The starting design was a nanobody, a single-domain antibody of 120 residues, posed against 2-iminobutanoate/2-iminopropanoate deaminase from Ilumatobacter fluminis. Every structure and every outcome described here was computed, and none was measured in a laboratory. Residues are numbered sequentially along each chain, not by an antibody scheme.

Target sequence: MSRPPETDLPRLLGPYSPCAAGSGLLFLSGQVAKRPGSVAVVGSVAEQTTQCLDNLFAVLAHEGLGPRHLLKCNVYLVDMHDFSEMNTAYDTALHPWRPARTTVQVAALPQRAAVEIEAIASLDVD

Starting nanobody sequence: QVQLQESGGGLVQPGGSLRLSCTASESLSNIYRNGWYRQISGKERELVARILSGGIFIDYSDSVKGRFTITRDNTKNTVYLQMNSLKRGDTAVYYCNALLRTESAFRFIWGQGTQVTVSS

This is the structural model for those sequences.
């Protein structure tokens, strides 16, 4: 079996797809730090950041894509004081790749998450 | 193609210990995440332990914290799961997995599993 089981994909929290393609791009739905097989969000900002990216990597793996396909990540924090802790975990997960990035503070995130990350990938890089 | 081979499963009494090994056919340098999952009969496969970001973050499910330890030995291309204080509820098929990260792909690789039975 070269494709991972469906249990390796992050569970959805609502009526949407994990990703959608169009015009040579893949739009990945935002991820909060759900562990595999669970919808509960727990952990420090660093742990949540790592889990968000791990969830995005699982979706990319399912679609046959790698880090060079990543164009943009959007990072949503409920508290901008967490920027440095998030940034360290983010860099550790993605080094040496550097997609474009936006980081903003929001009023709230689903499941009382501290961090949510979404991404856009290119389907045209081969 | 990277392949993973588990070993170390078996029959053990409650309170006992086992060490599972997961050996990769290639260097661990392209492996971003190593993990152990288990499938208890009649349930979905669930996370047990994992090492993310090349060893920077280690994560355990609540049911195994304090009893199980995951380690990674890059020189032997092997990831270990030390399981102490085993309980009947730990009976399951244990799978190692890896998330490969190469320039062109993220890809999950799974081992074939090893049975752990905790029984008197």
């Amino acid at each position: 079996m070269s494709r991972p089981p469906e249990t390796d994909l992050p569970r959805l929290l609502g009526p949407y797809s994990p990703c959608a393609a169009g015009s040579g791009l893949l739009f990945l739905s935002g991820q909060v730090a759900k562990r595999p097989g669970s919808v509960a969000v727990v952990g420090s900002v660093a742990e949540q950041t790592t889990q968000c990216l791990d969830n995005l990597f699982a979706v990319l793996a399912h679609e046959g894509l790698g880090p060079r396909h990543l164009l943009k990540c959007n990072v949503y924090l409920v508290d901008m004081h967490d920027f440095s802790e998030m940034n360290t975990a983010y860099d550790t997960a993605l080094h040496p790749w550097r997609p474009a990035r936006t980081t903003v503070q929001v009023a709230a995130l689903p499941q009382r998450a501290a961090v949510e990350i979404e991404a856009i990938a290119s389907l045209d890089v081969d | 193609q990277v392949q993973l081979q588990e070993s170390g499963g078996g029959l053990v009494q409650p309170g006992g210990s086992l060490r599972l090994s997961c050996t990769a056919s290639e260097s661990l340098s392209n492996i971003y995440r190593n993990g152990w999952y288990r499938q208890i009969s009649g349930k979905e496969r669930e996370l047990v332990a994992r090492i993310l970001s090349g060893g920077i973050f280690i994560d355990y499910s609540d049911s195994v914290k304090g009893r199980f330890t995951i380690t990674r030995d890059n020189t032997k291309n092997t990831v270990y799961l030390q399981m102490n204080s085993l309980k009947r509820g730990d009976t399951a098929v244990y799978y190692c997995n890896a998330l490969l990260r190469t320039e062109s792909a993220f890809r999950f690789i799974w081992g074939q599993g090893t049975q752990v039975t905790v029984s008197s």

In the starting model, all three binder loops met the target. From CDR1, Tyr32 lay against target Phe57 and Ala93, while Arg33 formed a salt bridge with target Asp54. From CDR2, Arg50 paired with the same Asp54 and hydrogen-bonded to Gln51, Leu52 and Phe57 covered Thr50, and Asp59 formed a salt bridge with target Arg35. CDR3 supplied the largest share. Its Phe106 filled a nonpolar patch made by target Phe57, Leu60, Ala61, Gly66 and Pro67, Phe108 sat near Pro4, Asp8, Ala58 and Ala61, and Arg101 reached the backbone of Ala93 and His95.

The first trial combined Tyr32→Phe in CDR1 with Asp59→Met in CDR2. The double variant's affinity for the target was estimated to be lower than that of the parent sequence. Tyr32 had rested on target Phe57 and Ala93, and Asp59 had paired with target Arg35. The variant's pose was too uncertain to show what replaced those contacts. Methionine carries no charge, so loss of the salt bridge probably contributed, but the two swaps were not separated.

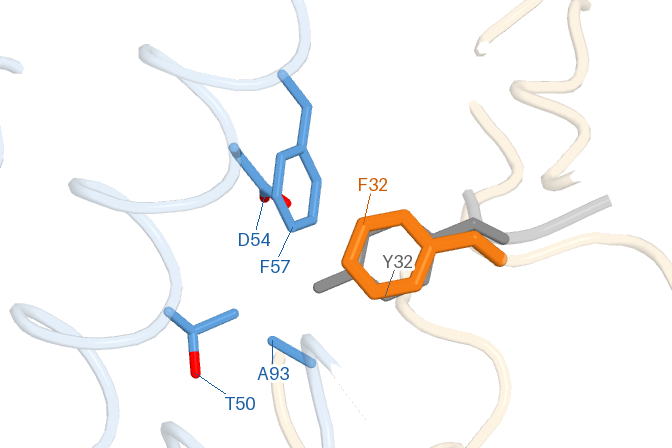
Tyr32→Phe near target Thr50, Asp54, Phe57 and Ala93, with the old side chain gray, the new one orange and the target's residues blue. These views use one predicted model apiece and draw its polar contacts as dashes; some don't hold up in repeat predictions, and the text doesn't count them.

The second trial made one swap in CDR1, Arg33→Lys. With it in the sequence, affinity was predicted to be lower. In the parent sequence, Arg33 both lay against target Asp54 and formed a salt bridge with it. Lysine keeps the positive charge, so charge alone seemed not to be enough; arginine's larger charged group may have suited the site better. The model did not settle on a pose for the variant.

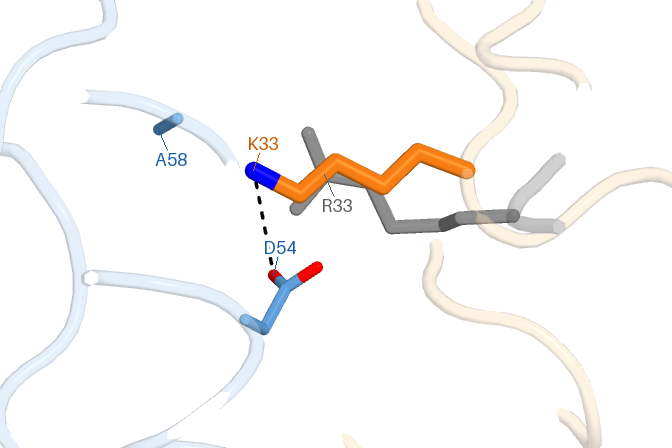
Arg33→Lys beside target Asp54 and Ala58.

The third trial changed two CDR2 residues, Arg50→Glu plus Leu52→Asp. The pair was predicted to hurt binding. Arg50 had bonded to target Gln51 and Asp54, and Leu52 had covered Thr50. The swaps put two negative charges close to target Asp54, and repulsion is a likely reason for the loss. No reliable contacts could be read from the new model, and the share owed to each swap remained unknown.

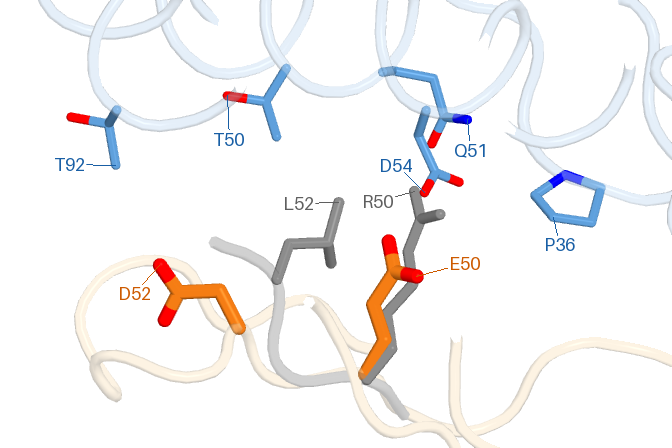
Arg50→Glu plus Leu52→Asp, laid onto the earlier pose, near target Pro36, Thr50, Gln51, Asp54 and Thr92.

The fourth trial paired Arg33→Pro in CDR1 with Arg101→Ser in CDR3. Together they were a predicted loss for binding. Proline could not replace the salt bridge from Arg33 to target Asp54. Arg101 had lain against target Pro67 and Trp97 and hydrogen-bonded to the backbone of Ala93 and His95, a reach that the much smaller serine probably lacked. The variant's placement was unclear, and the trial could not apportion the loss.

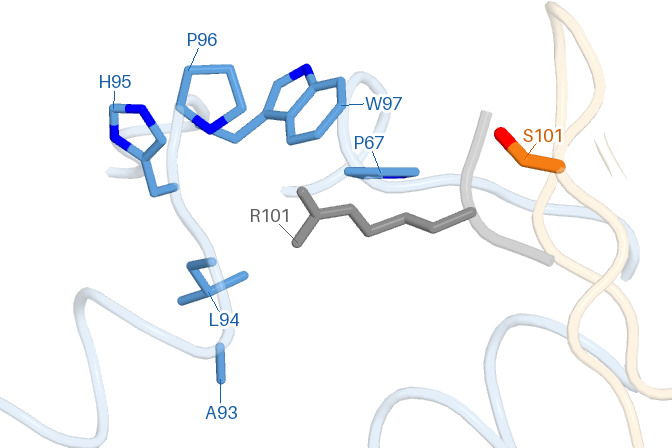
Arg101→Ser, laid onto the earlier pose, near target Pro67, Ala93, Leu94, His95, Pro96 and Trp97.

The fifth trial altered two CDR3 aromatics, Phe106→Leu plus Phe108→Tyr. The model suggested that the pair left affinity for the target lower than before. Phe106 had occupied the nonpolar patch around target Phe57, Leu60 and Pro67, whereas Phe108 had touched Pro4, Asp8, Ala58 and Ala61. Leucine is smaller and not aromatic, so it may have filled the patch less well. With no dependable pose, the effect of the tyrosine could not be told apart.

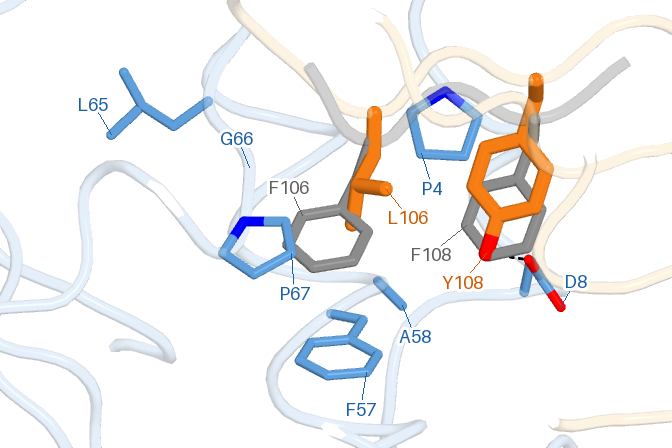
Phe106→Leu plus Phe108→Tyr near target Pro4, Asp8, Phe57, Ala58, Leu65, Gly66 and Pro67.

The sixth trial joined Leu52→Tyr in CDR2 to Glu103→Gly in CDR3. This variant's affinity was estimated to be lower than that of the parent sequence. Leu52 had covered target Thr50. Glu103 had lain against Arg68 and Trp97 and shared a backbone-to-backbone hydrogen bond with Arg68. Glycine has no side chain with which to keep the first two contacts, a plausible part of the loss. The new arrangement was not resolved with confidence, and neither swap could be blamed alone.

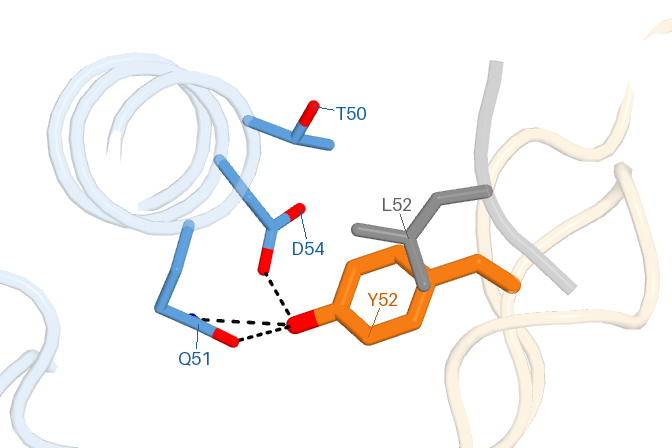
Leu52→Tyr near target Thr50, Gln51 and Asp54.

The seventh trial again used Leu52→Tyr, this time with Leu28→Ile in CDR1. Once both were in the sequence, affinity was predicted to be lower. Leu28 had no steady contact with the target, so the interface offered no direct reason for its swap to matter. Tyrosine at 52 brought a polar hydroxyl to a place held by a nonpolar side chain, which may have been unfavorable. The prediction left the binder's position in doubt, and the cause stayed open.

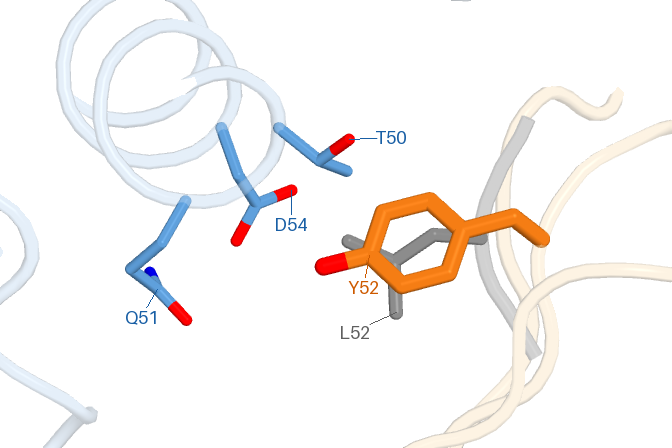
Leu52→Tyr, laid onto the earlier pose, near target Thr50, Gln51 and Asp54.

The eighth trial tested Arg101→Ser in CDR3 by itself. The swap was predicted to hurt binding. Since nothing else changed, the result pointed to Arg101 itself, which had bonded to the backbone of target Ala93 and His95 and lain against Pro67 and Trp97. Serine is polar but short, and it probably could not span the same ground. How the variant would sit was not predicted reliably.

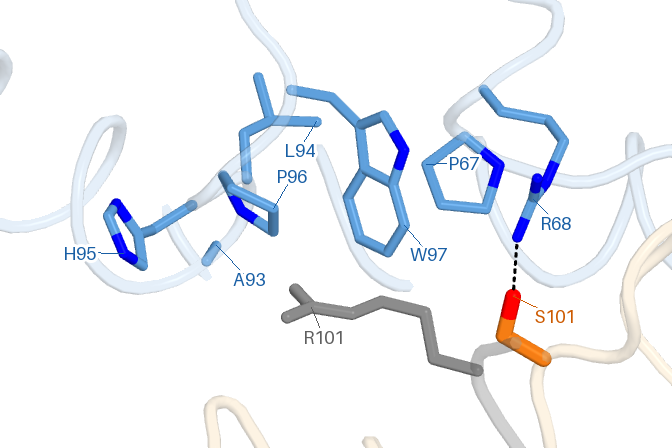
Arg101→Ser near target Pro67, Arg68, Ala93, Leu94, His95, Pro96 and Trp97.

The ninth trial made the single swap Phe106→Ile in CDR3. It was a predicted loss for binding. Phe106 had been surrounded by target Phe57, Leu60, Ala61, Gly66 and Pro67, with its backbone bonded to that of Leu65. Isoleucine is nonpolar too, so greasiness alone did not appear sufficient; the size and flat ring of phenylalanine probably mattered. The variant gave no trustworthy pose for comparison.

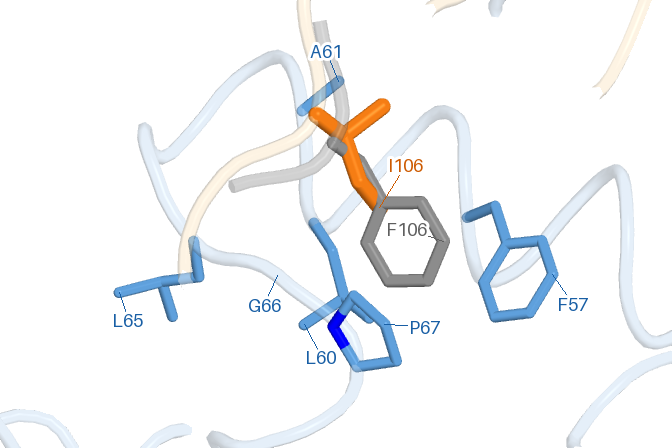
Phe106→Ile near target Phe57, Leu60, Ala61, Leu65, Gly66 and Pro67.

The tenth trial placed a different aromatic in CDR2, Leu52→Phe. The model suggested that it left affinity for the target higher than before. Leu52 had touched only target Thr50, while Phe52 touched both Thr50 and Asp54. The larger side chain probably covered more of the helix surface, and this outweighed the loss of a hydrogen bond from Trp110 to target Asp8. Phe52 was carried forward in the parent sequence.

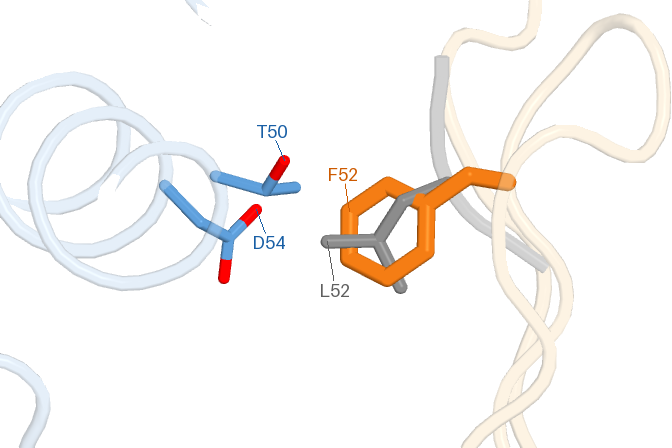
Leu52→Phe near target Thr50 and Asp54.

The eleventh trial combined Phe57→Tyr in CDR2 with Phe108→Tyr in CDR3. The variant's affinity was estimated to be far higher than that of the parent sequence. Tyr57 kept its contact with target Glu47 and Thr50 and gained a hydrogen bond to Gln51. Tyr108 moved from Asp8 and Ala58 to Arg3, Pro4 and Pro5, while still touching Ala61. The added hydroxyls probably suited these partly polar surroundings. Framework residues Tyr37 and Leu47 also gained contacts with target Pro5 and Pro36, although Glu103 and Phe106 lost some of theirs. The swaps were not separated, and both entered the parent sequence.

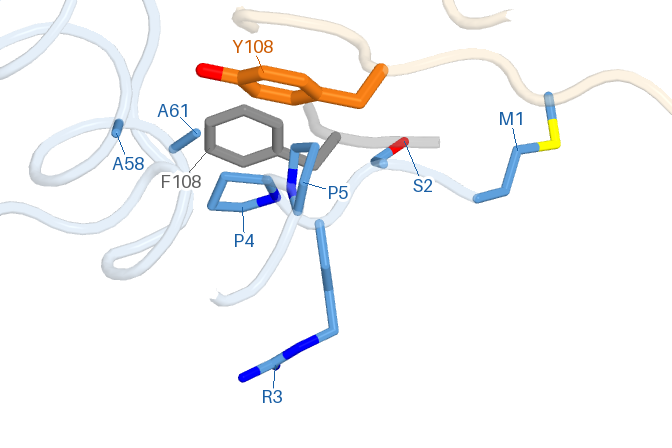
Phe108→Tyr near target Met1, Ser2, Arg3, Pro4, Pro5, Ala58 and Ala61.

The twelfth trial made a small change in CDR2, Ser53→Gly. With glycine in place, affinity was predicted to be lower. Residue 53 made only marginal contact with target Thr92 before and after, so its own side chain explained little. The visible difference was nearby, where Tyr57 lost its hydrogen bond to target Gln51. Glycine's greater flexibility may have disturbed the loop.

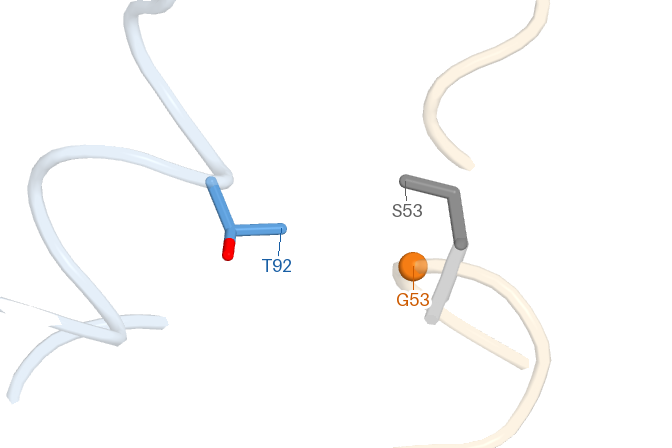
Ser53→Gly near target Thr92.

The thirteenth trial paired Tyr32→Ala in CDR1 with Glu103→Ile in CDR3. The two together were predicted to hurt binding badly. Tyr32 had covered target Phe57 and Ala93, and alanine is too small to replace that aromatic surface. Glu103 had lain against Arg68, where isoleucine offered no negative charge. The model could not fix the variant's position, and the large loss could not be divided between the swaps.

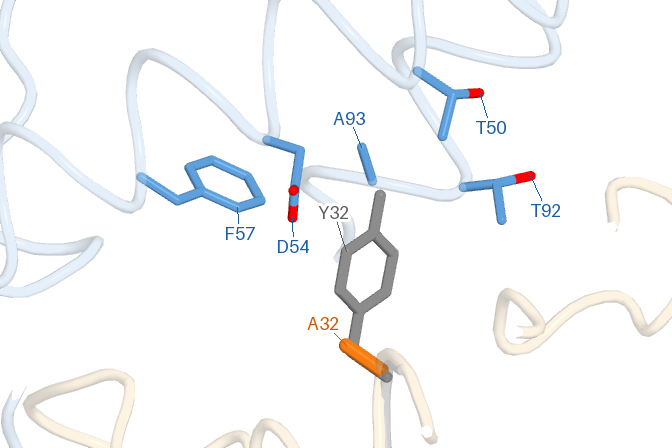
Tyr32→Ala, laid onto the earlier pose, near target Thr50, Asp54, Phe57, Thr92 and Ala93.

The fourteenth trial made one conservative swap in CDR2, Asp59→Glu. It was a large predicted loss for binding. Asp59 had formed a salt bridge with target Arg35, and glutamate has the same charge on a longer side chain. The extra length therefore seemed the likeliest problem, though the uncertain pose did not show how it interfered.

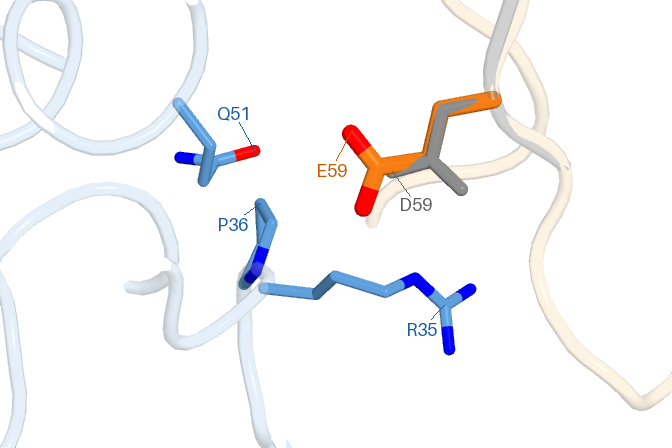
Asp59→Glu, laid onto the earlier pose, near target Arg35, Pro36 and Gln51.

The fifteenth trial changed two CDR2 residues, Arg50→Glu plus Ile56→Leu. The model suggested that they left affinity for the target far lower than before. Arg50 had touched target Pro36, bonded to Gln51 and paired with Asp54, whereas Ile56 had only brushed Glu47. Reversing the charge opposite Asp54 was the likelier source of harm, but the swaps were tested together and no firm pose emerged.

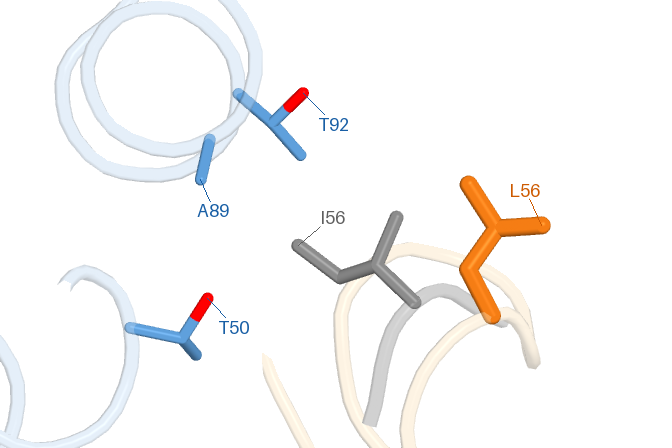
Ile56→Leu, laid onto the earlier pose, near target Thr50, Ala89 and Thr92.

The sixteenth trial returned to CDR1 with Arg33→Lys, now in the improved parent sequence. The variant's affinity was estimated to be far lower than that of the parent. Here the pose could be read: Arg33 had formed salt bridges with both target Asp8 and Asp54, and Lys33 kept only the one with Asp8. Arginine's broader charged group was probably better able to serve two acids at once.

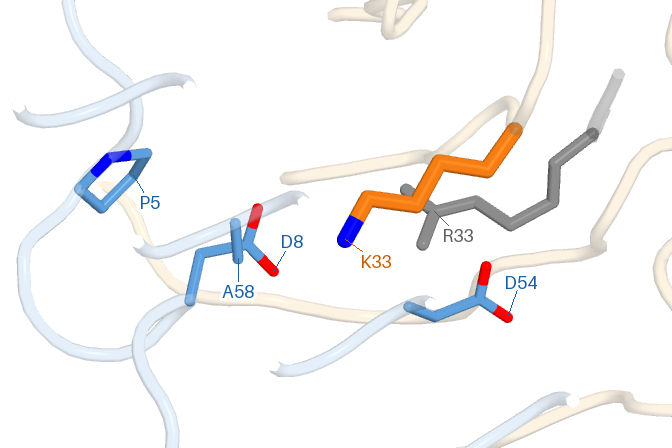
Arg33→Lys near target Pro5, Asp8, Asp54 and Ala58.

The seventeenth trial changed two CDR3 residues, Ser104→Asp plus Arg107→Lys. With both in the sequence, affinity was predicted to be higher. Asp104 kept the backbone-to-backbone hydrogen bond with target Gly66 and added a salt bridge with Arg68, a natural match of opposite charges. Lys107 lay against Ser2, which Arg107 had only grazed. The new salt bridge was the clearer gain, but the trial did not isolate it. Both swaps were kept.

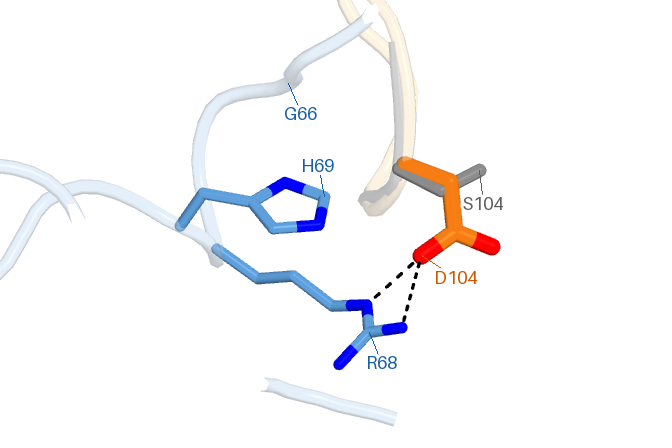
Ser104→Asp near target Gly66, Arg68 and His69.

This last variant was the overall best, with a predicted affinity far above that of the starting design. It carried Leu52→Phe, Phe57→Tyr, Ser104→Asp, Arg107→Lys and Phe108→Tyr.

Final nanobody sequence: QVQLQESGGGLVQPGGSLRLSCTASESLSNIYRNGWYRQISGKERELVARIFSGGIYIDYSDSVKGRFTITRDNTKNTVYLQMNSLKRGDTAVYYCNALLRTEDAFKYIWGQGTQVTVSS

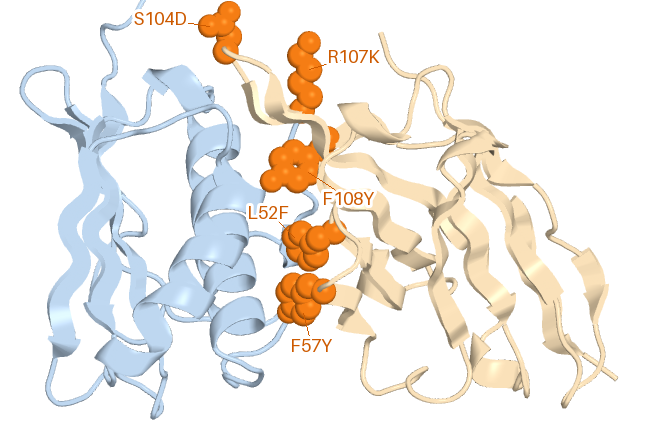
The whole final complex, with the target pale blue, the binder pale orange and the side chains that differ from the start shown as orange spheres.

Taken together, the predictions favored a binder that matches this target's charges and fills its nonpolar patch. Opposite target Asp8 and Asp54, position 33 called for arginine, since lysine alone lost ground in two different parent sequences. Arginine at 50 also appeared valuable, although glutamate there was only tried alongside other swaps. Opposite target Arg35, position 59 favored aspartate; even glutamate was a large predicted loss. Aspartate at 104 was a promising partner for target Arg68, with some doubt because Lys107 arrived with it.

Among the nonpolar contacts, position 106 favored phenylalanine over isoleucine, and probably over leucine. Position 52 favored phenylalanine over leucine, while tyrosine and aspartate there appeared only in losing pairs. Tyrosines at 57 and 108 did well together, but Tyr108 had also been part of an earlier loss with Leu106, so its own value was unproven. Arginine at 101 was needed for its reach to the backbone of Ala93 and His95, and serine was a poor substitute. Tyr32 and Glu103 were best left alone on this evidence, though neither was tested singly. The predictions advised against shortening these key side chains, reversing their charges or assuming that a similar residue would do, and Ser53→Gly showed that even a position with little contact of its own could matter.